# Side-chain substitutions in a minibinder against LOB domain-containing protein 23

The target was LOB domain-containing protein 23 from Arabidopsis thaliana.

Target sequence: MNPKRCAACKYLRRRCPKDCVFSPYFPPNDPQKFACVHRIYGAGNVSKMLQQLPDQTRAEAVESLCFEAKCRVDDPVYGCVGIIHLLKTQIQKTQNELAKTQAEIAVAQTKLSQTHISDFM

Starting binder sequence: MSAEEAVLKLIEKNWFMYQKKAEEAAKRGELIAEFFEREIEKAFKRLDEAVEKGDTLEIALASRRLQRLYAVYLAYLYEELKR

Binding was never measured; every structure and effect described here is a computational prediction.

## The C-terminal half of helix 3

The first design made the substitution Y70W in the binder's third helix, where Tyr70 lay against target residues Leu87, Lys88 and Ile91. The mutant was classified as affinity-reducing in the prediction. It could not be placed reliably on the target, possibly because the indole was too bulky for this site. The starting binder remained the incumbent, the best design so far.

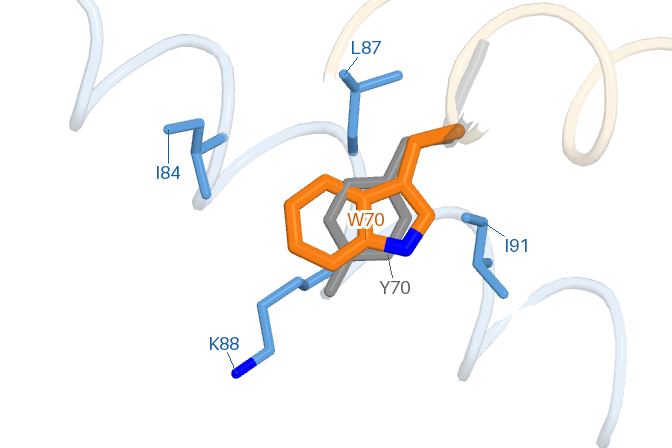
Y70W, with the old side chain in gray, the new one in orange, and target residues Ile84, Leu87, Lys88 and Ile91 in blue. Here and below, any dashes link polar atoms that lie close in one sampled model; some don't hold up in repeat predictions, and the text doesn't count them.

Near the end of the same helix, L81R replaced a leucine that touched the target's Glu97. Introducing it left the predicted affinity essentially unchanged, and it was not kept. Arg81 preserved the contact and added a salt bridge to Glu97. Exposed ion pairs often barely repay the cost of desolvating their charges, which may have been the case here.

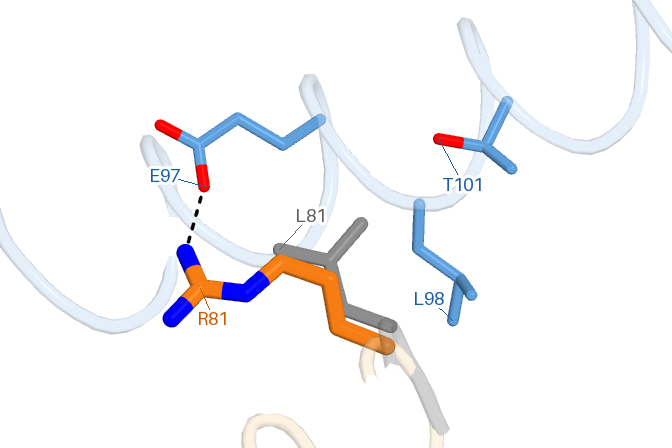
L81R beside target residues Glu97, Leu98 and Thr101.

## The N-terminal turns of helix 3 and neighboring helix 1

The binder's Leu61, which rested on target Glu60, was changed by L61H. The change seemed to do little for modelled binding, so the incumbent stood. His61 reached target Glu60, Ala61 and Ser64 and hydrogen-bonded to the serine, but binder Gln67 lost its contacts with target Cys80 and Ile84. Gains and losses across the interface may have cancelled.

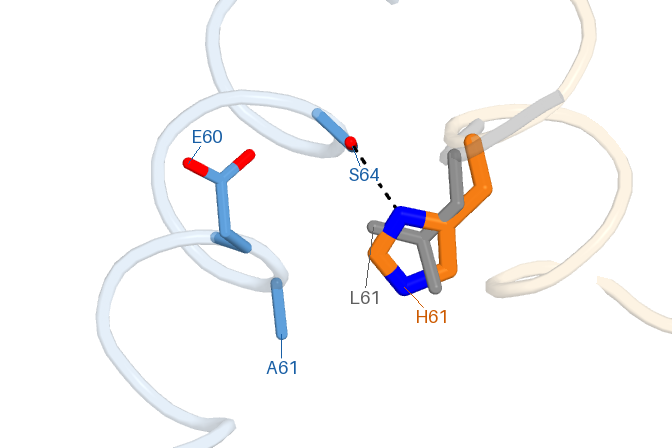
L61H with target residues Glu60, Ala61 and Ser64.

T56W enlarged a binder threonine that sat against the target's Tyr41 and Met49. This mutant was computed to be affinity-neutral and was set aside. Trp56 retained both partners and extended to target Asn45 and Leu65. The site apparently had room for a large ring, although covering more surface brought no clear benefit.

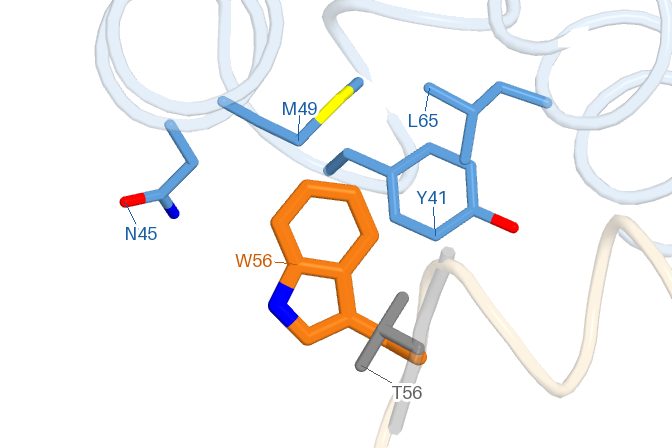
T56W among target residues Tyr41, Asn45, Met49 and Leu65.

The adjacent binder residue, Leu57, nestled among target Met49, Leu53, Ala61 and Leu65. Introducing L57D decreased the predicted affinity, and leucine was retained. No dependable bound arrangement emerged. The likely cause was that aspartate brought a charge into a nonpolar patch, where nothing could replace the water around its carboxylate.

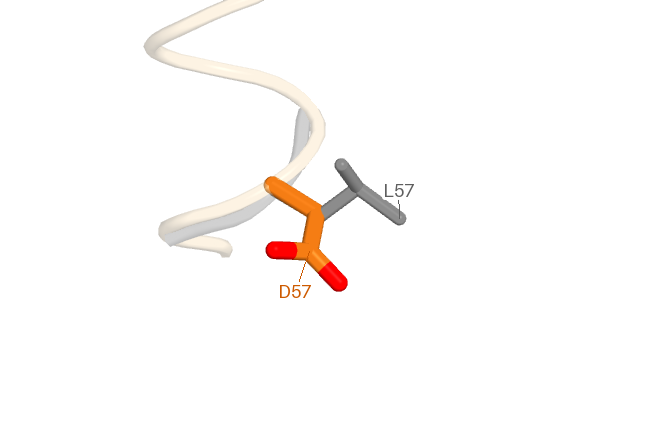
L57D, with the incumbent superimposed on the new design's pose.

The next design combined T56E and S63H. Binder Thr56 contacted target Tyr41 and Met49, while Ser63 only grazed target Glu68, Cys80 and Ile84. Together the changes seemed to hurt predicted binding, and the pair was dropped. The position of the binder became uncertain. A carboxylate beside Tyr41 and Met49 may have been unfavorable, but this design could not separate the two substitutions.

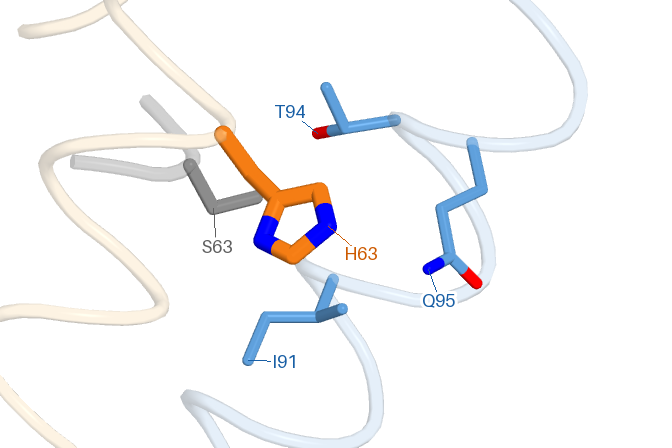
S63H, with the incumbent overlaid on the new pose and target residues Ile91, Thr94 and Gln95 drawn.

Another pair joined L10I in helix 1 with L57Y. Binder Leu10 made only glancing contact with target Phe67, whereas Leu57 occupied the patch around target Met49 and Leu65. The prediction classed the double mutant as affinity-reducing, leaving the incumbent in place. There was no trustworthy complex from which to read contacts. Tyrosine may have been too large or too polar for the patch, though the branched isoleucine could also have disturbed helix 1.

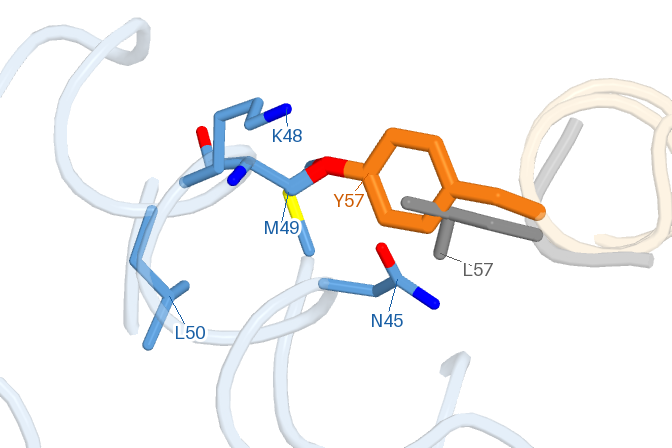
L57Y, with the incumbent overlaid on the new pose and target residues Asn45, Lys48, Met49 and Leu50 drawn.

L61K returned to the binder leucine that touched target Glu60. Introducing lysine lowered the computed affinity, and the substitution was discarded. A salt bridge might have looked plausible, yet the binder found no well-defined placement. Because polar histidine had been tolerated here, lost hydrophobicity alone was an unlikely cause, and the contacts offered no explanation.

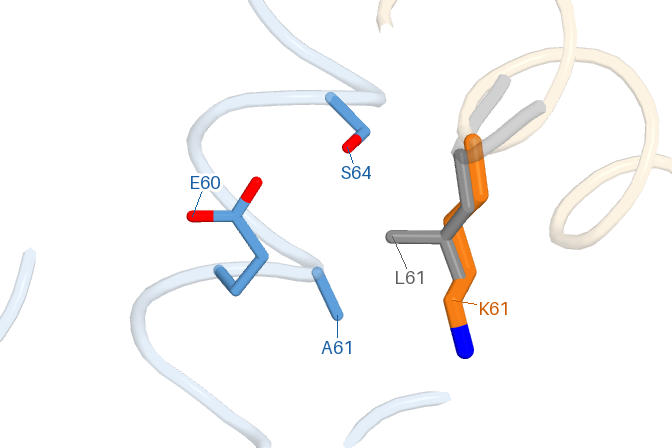
L61K near target residues Glu60, Ala61 and Ser64.

In helix 1, V7I added a carbon to a valine that met the target's Leu86 and Leu87. The change seemed to make no real difference to predicted binding and was not carried forward. Ile7 touched target Leu87 and Gln90 instead, suggesting that the longer side chain had merely exchanged one contact for a comparable one.

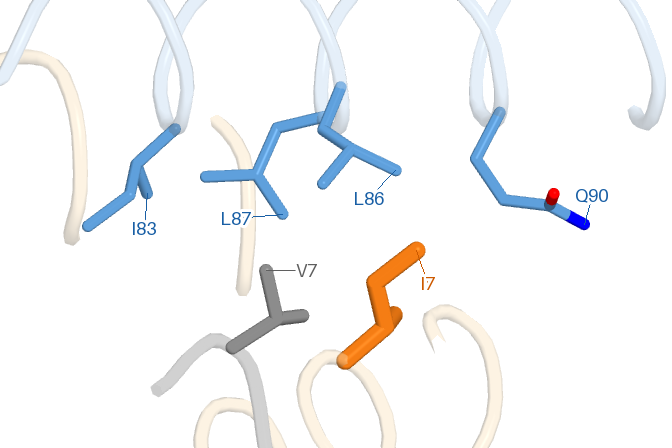
V7I facing target residues Ile83, Leu86, Leu87 and Gln90.

## Along the binding face of helix 3

L61I and Y70L were then made together. In the incumbent, Leu61 touched target Glu60, and Tyr70 lay on target Leu87, Lys88 and Ile91. This mutant was classified as affinity-enhancing by a large predicted margin and became the incumbent.

Ile61 now met target Ser64, while Leu70 kept the tyrosine's partners and added target Ile84. Elsewhere, Phe44 of binder helix 2 settled against target Ile84 and Lys88, and binder Arg65 formed a salt bridge with target Glu60, although Gln67 withdrew from target Cys80 and Ile84. A compact leucine plausibly fitted this largely aliphatic surface better than tyrosine or tryptophan and let helix 2 approach. This design alone, however, could not assign the credit.

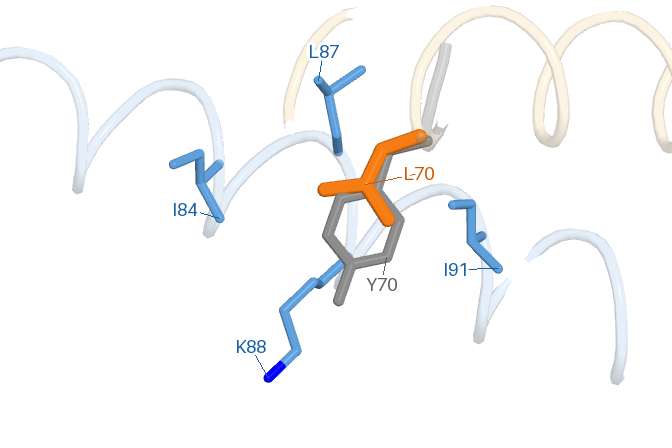
Y70L with target residues Ile84, Leu87, Lys88 and Ile91.

I61L restored leucine in place of the isoleucine that touched target Ser64. Introducing it into the new incumbent left the modelled affinity about the same, so Ile61 stayed. Leu61 returned to target Glu60, and the salt bridge from binder Arg65 disappeared. This design differed from the starting binder only by Y70L, which identified that substitution as the main source of the large predicted gain.

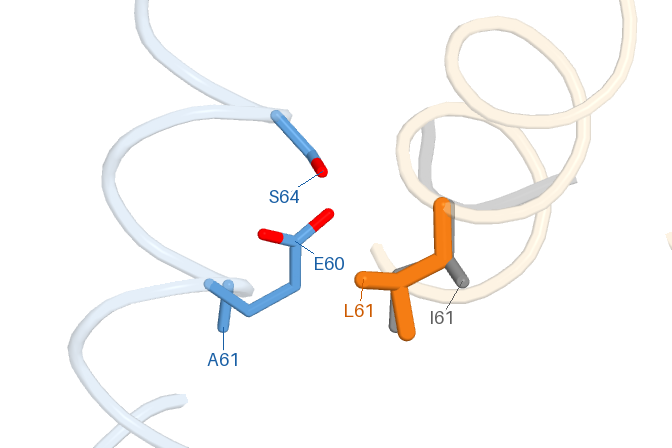
I61L beside target residues Glu60, Ala61 and Ser64.

Farther along the helix, Y78M replaced a tyrosine that leaned on the target's Thr94. The change seemed to do next to nothing for predicted affinity, and tyrosine was kept. Met78 scarcely reached Thr94, while binder Ala6 and Leu10 picked up target Ile83 and Phe67, respectively. Either the ring had contributed little or these adjustments compensated for it.

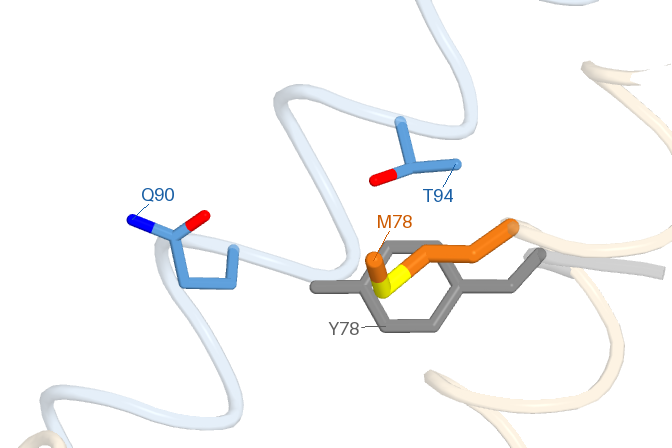
Y78M near target residues Gln90 and Thr94.

Y78L put a branched aliphatic residue in place of the same tyrosine against target Thr94. The computed classification was affinity-neutral, and the incumbent was unchanged. Like methionine, Leu78 only brushed the threonine. The agreement suggested that position 78 did not require an aromatic ring or a hydroxyl group.

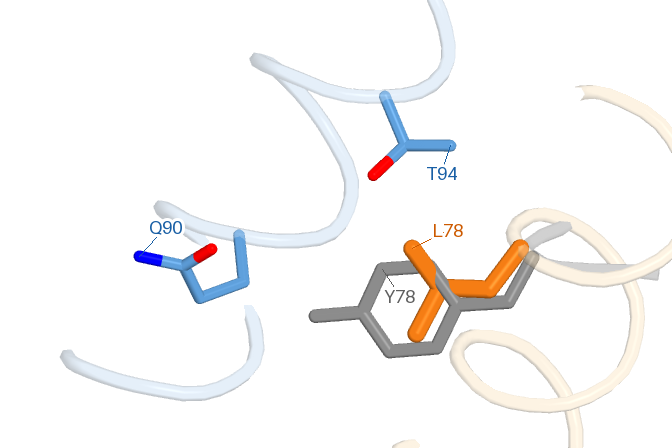
Y78L near target residues Gln90 and Thr94.

## The middle of helix 3

The binder's Ala71 lay at the edge of contact with target Leu87. Introducing A71T slightly increased the predicted affinity, and this design became the incumbent. Thr71 was just as marginally engaged with Leu87, so the contacts did not account for the small improvement.

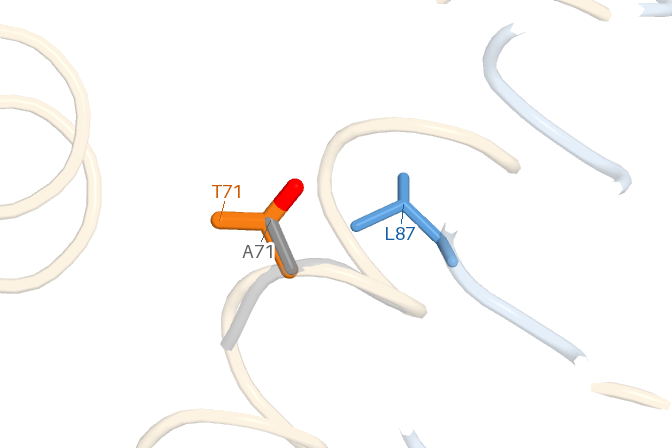
A71T beside target residue Leu87.

S63H was next made on its own, replacing a binder serine that hardly reached target Phe67, Glu68, Cys80 and Ile84. The change seemed to help predicted binding slightly and was retained. His63 hydrogen-bonded to Glu68 and lay against Cys80 and Ile84, although a hydrogen bond between binder Glu37 and target Gln95 was lost. The imidazole probably spanned a gap that serine could not, offering a polar edge to the glutamate and a flat face to its nonpolar neighbors. This pointed to T56E as the liability in the earlier pair, with the caveat that the surrounding sequence had since changed.

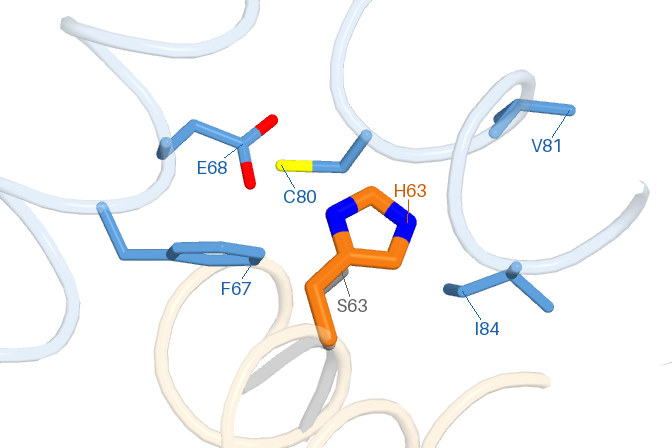
S63H among target residues Phe67, Glu68, Cys80, Val81 and Ile84.

## The interface as a whole

The best design overall carried L61I, S63H, Y70L and A71T. It was predicted to bind far better than the starting binder, and its interface was modelled with confidence.

Final binder sequence: MSAEEAVLKLIEKNWFMYQKKAEEAAKRGELIAEFFEREIEKAFKRLDEAVEKGDTLEIAIAHRRLQRLLTVYLAYLYEELKR

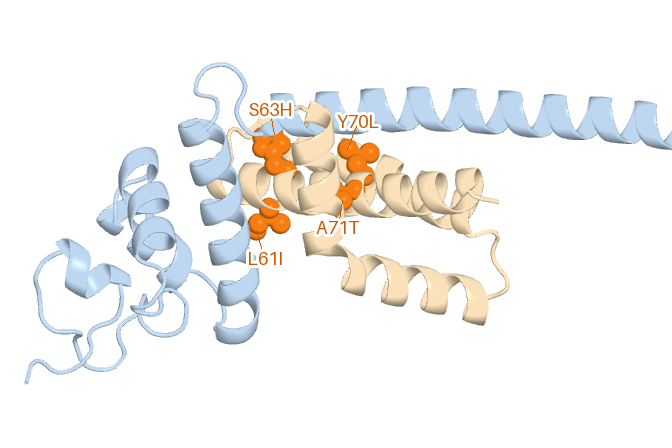
The final complex, with the target in pale blue, the binder in pale orange, and side chains that differ from the start as orange spheres.

The predictions favored a binder that laid helix 3 across two hydrophobic regions of the target. In one, binder Leu57 and Ala60 covered the surface around target Leu65, with Thr56 alongside on target Tyr41 and Met49. In the other, binder Leu66, Leu70, Tyr73, Leu74 and Leu77 followed the target helix from Ile84 to Gln95, supported by Phe44 and Val7 from the other binder helices. Most of these positions were never varied, so their roles rested on the modelled structure alone.

The clearest preference was for leucine over a large aromatic residue at binder position 70. Smaller predicted gains came from histidine at 63, within hydrogen-bonding reach of target Glu68, and threonine at 71. Position 57 was best left as leucine, whereas positions 7, 78 and 81 tolerated the replacements tried, and 61 accepted leucine, isoleucine or histidine. The predictions disfavored tryptophan at 70, aspartate at 57 and lysine at 61; glutamate at 56 and tyrosine at 57 were also suspect, though tested only in pairs. Overall, they rewarded a well-fitting side chain in the center of the interface more than added bulk or a salt bridge at its ends.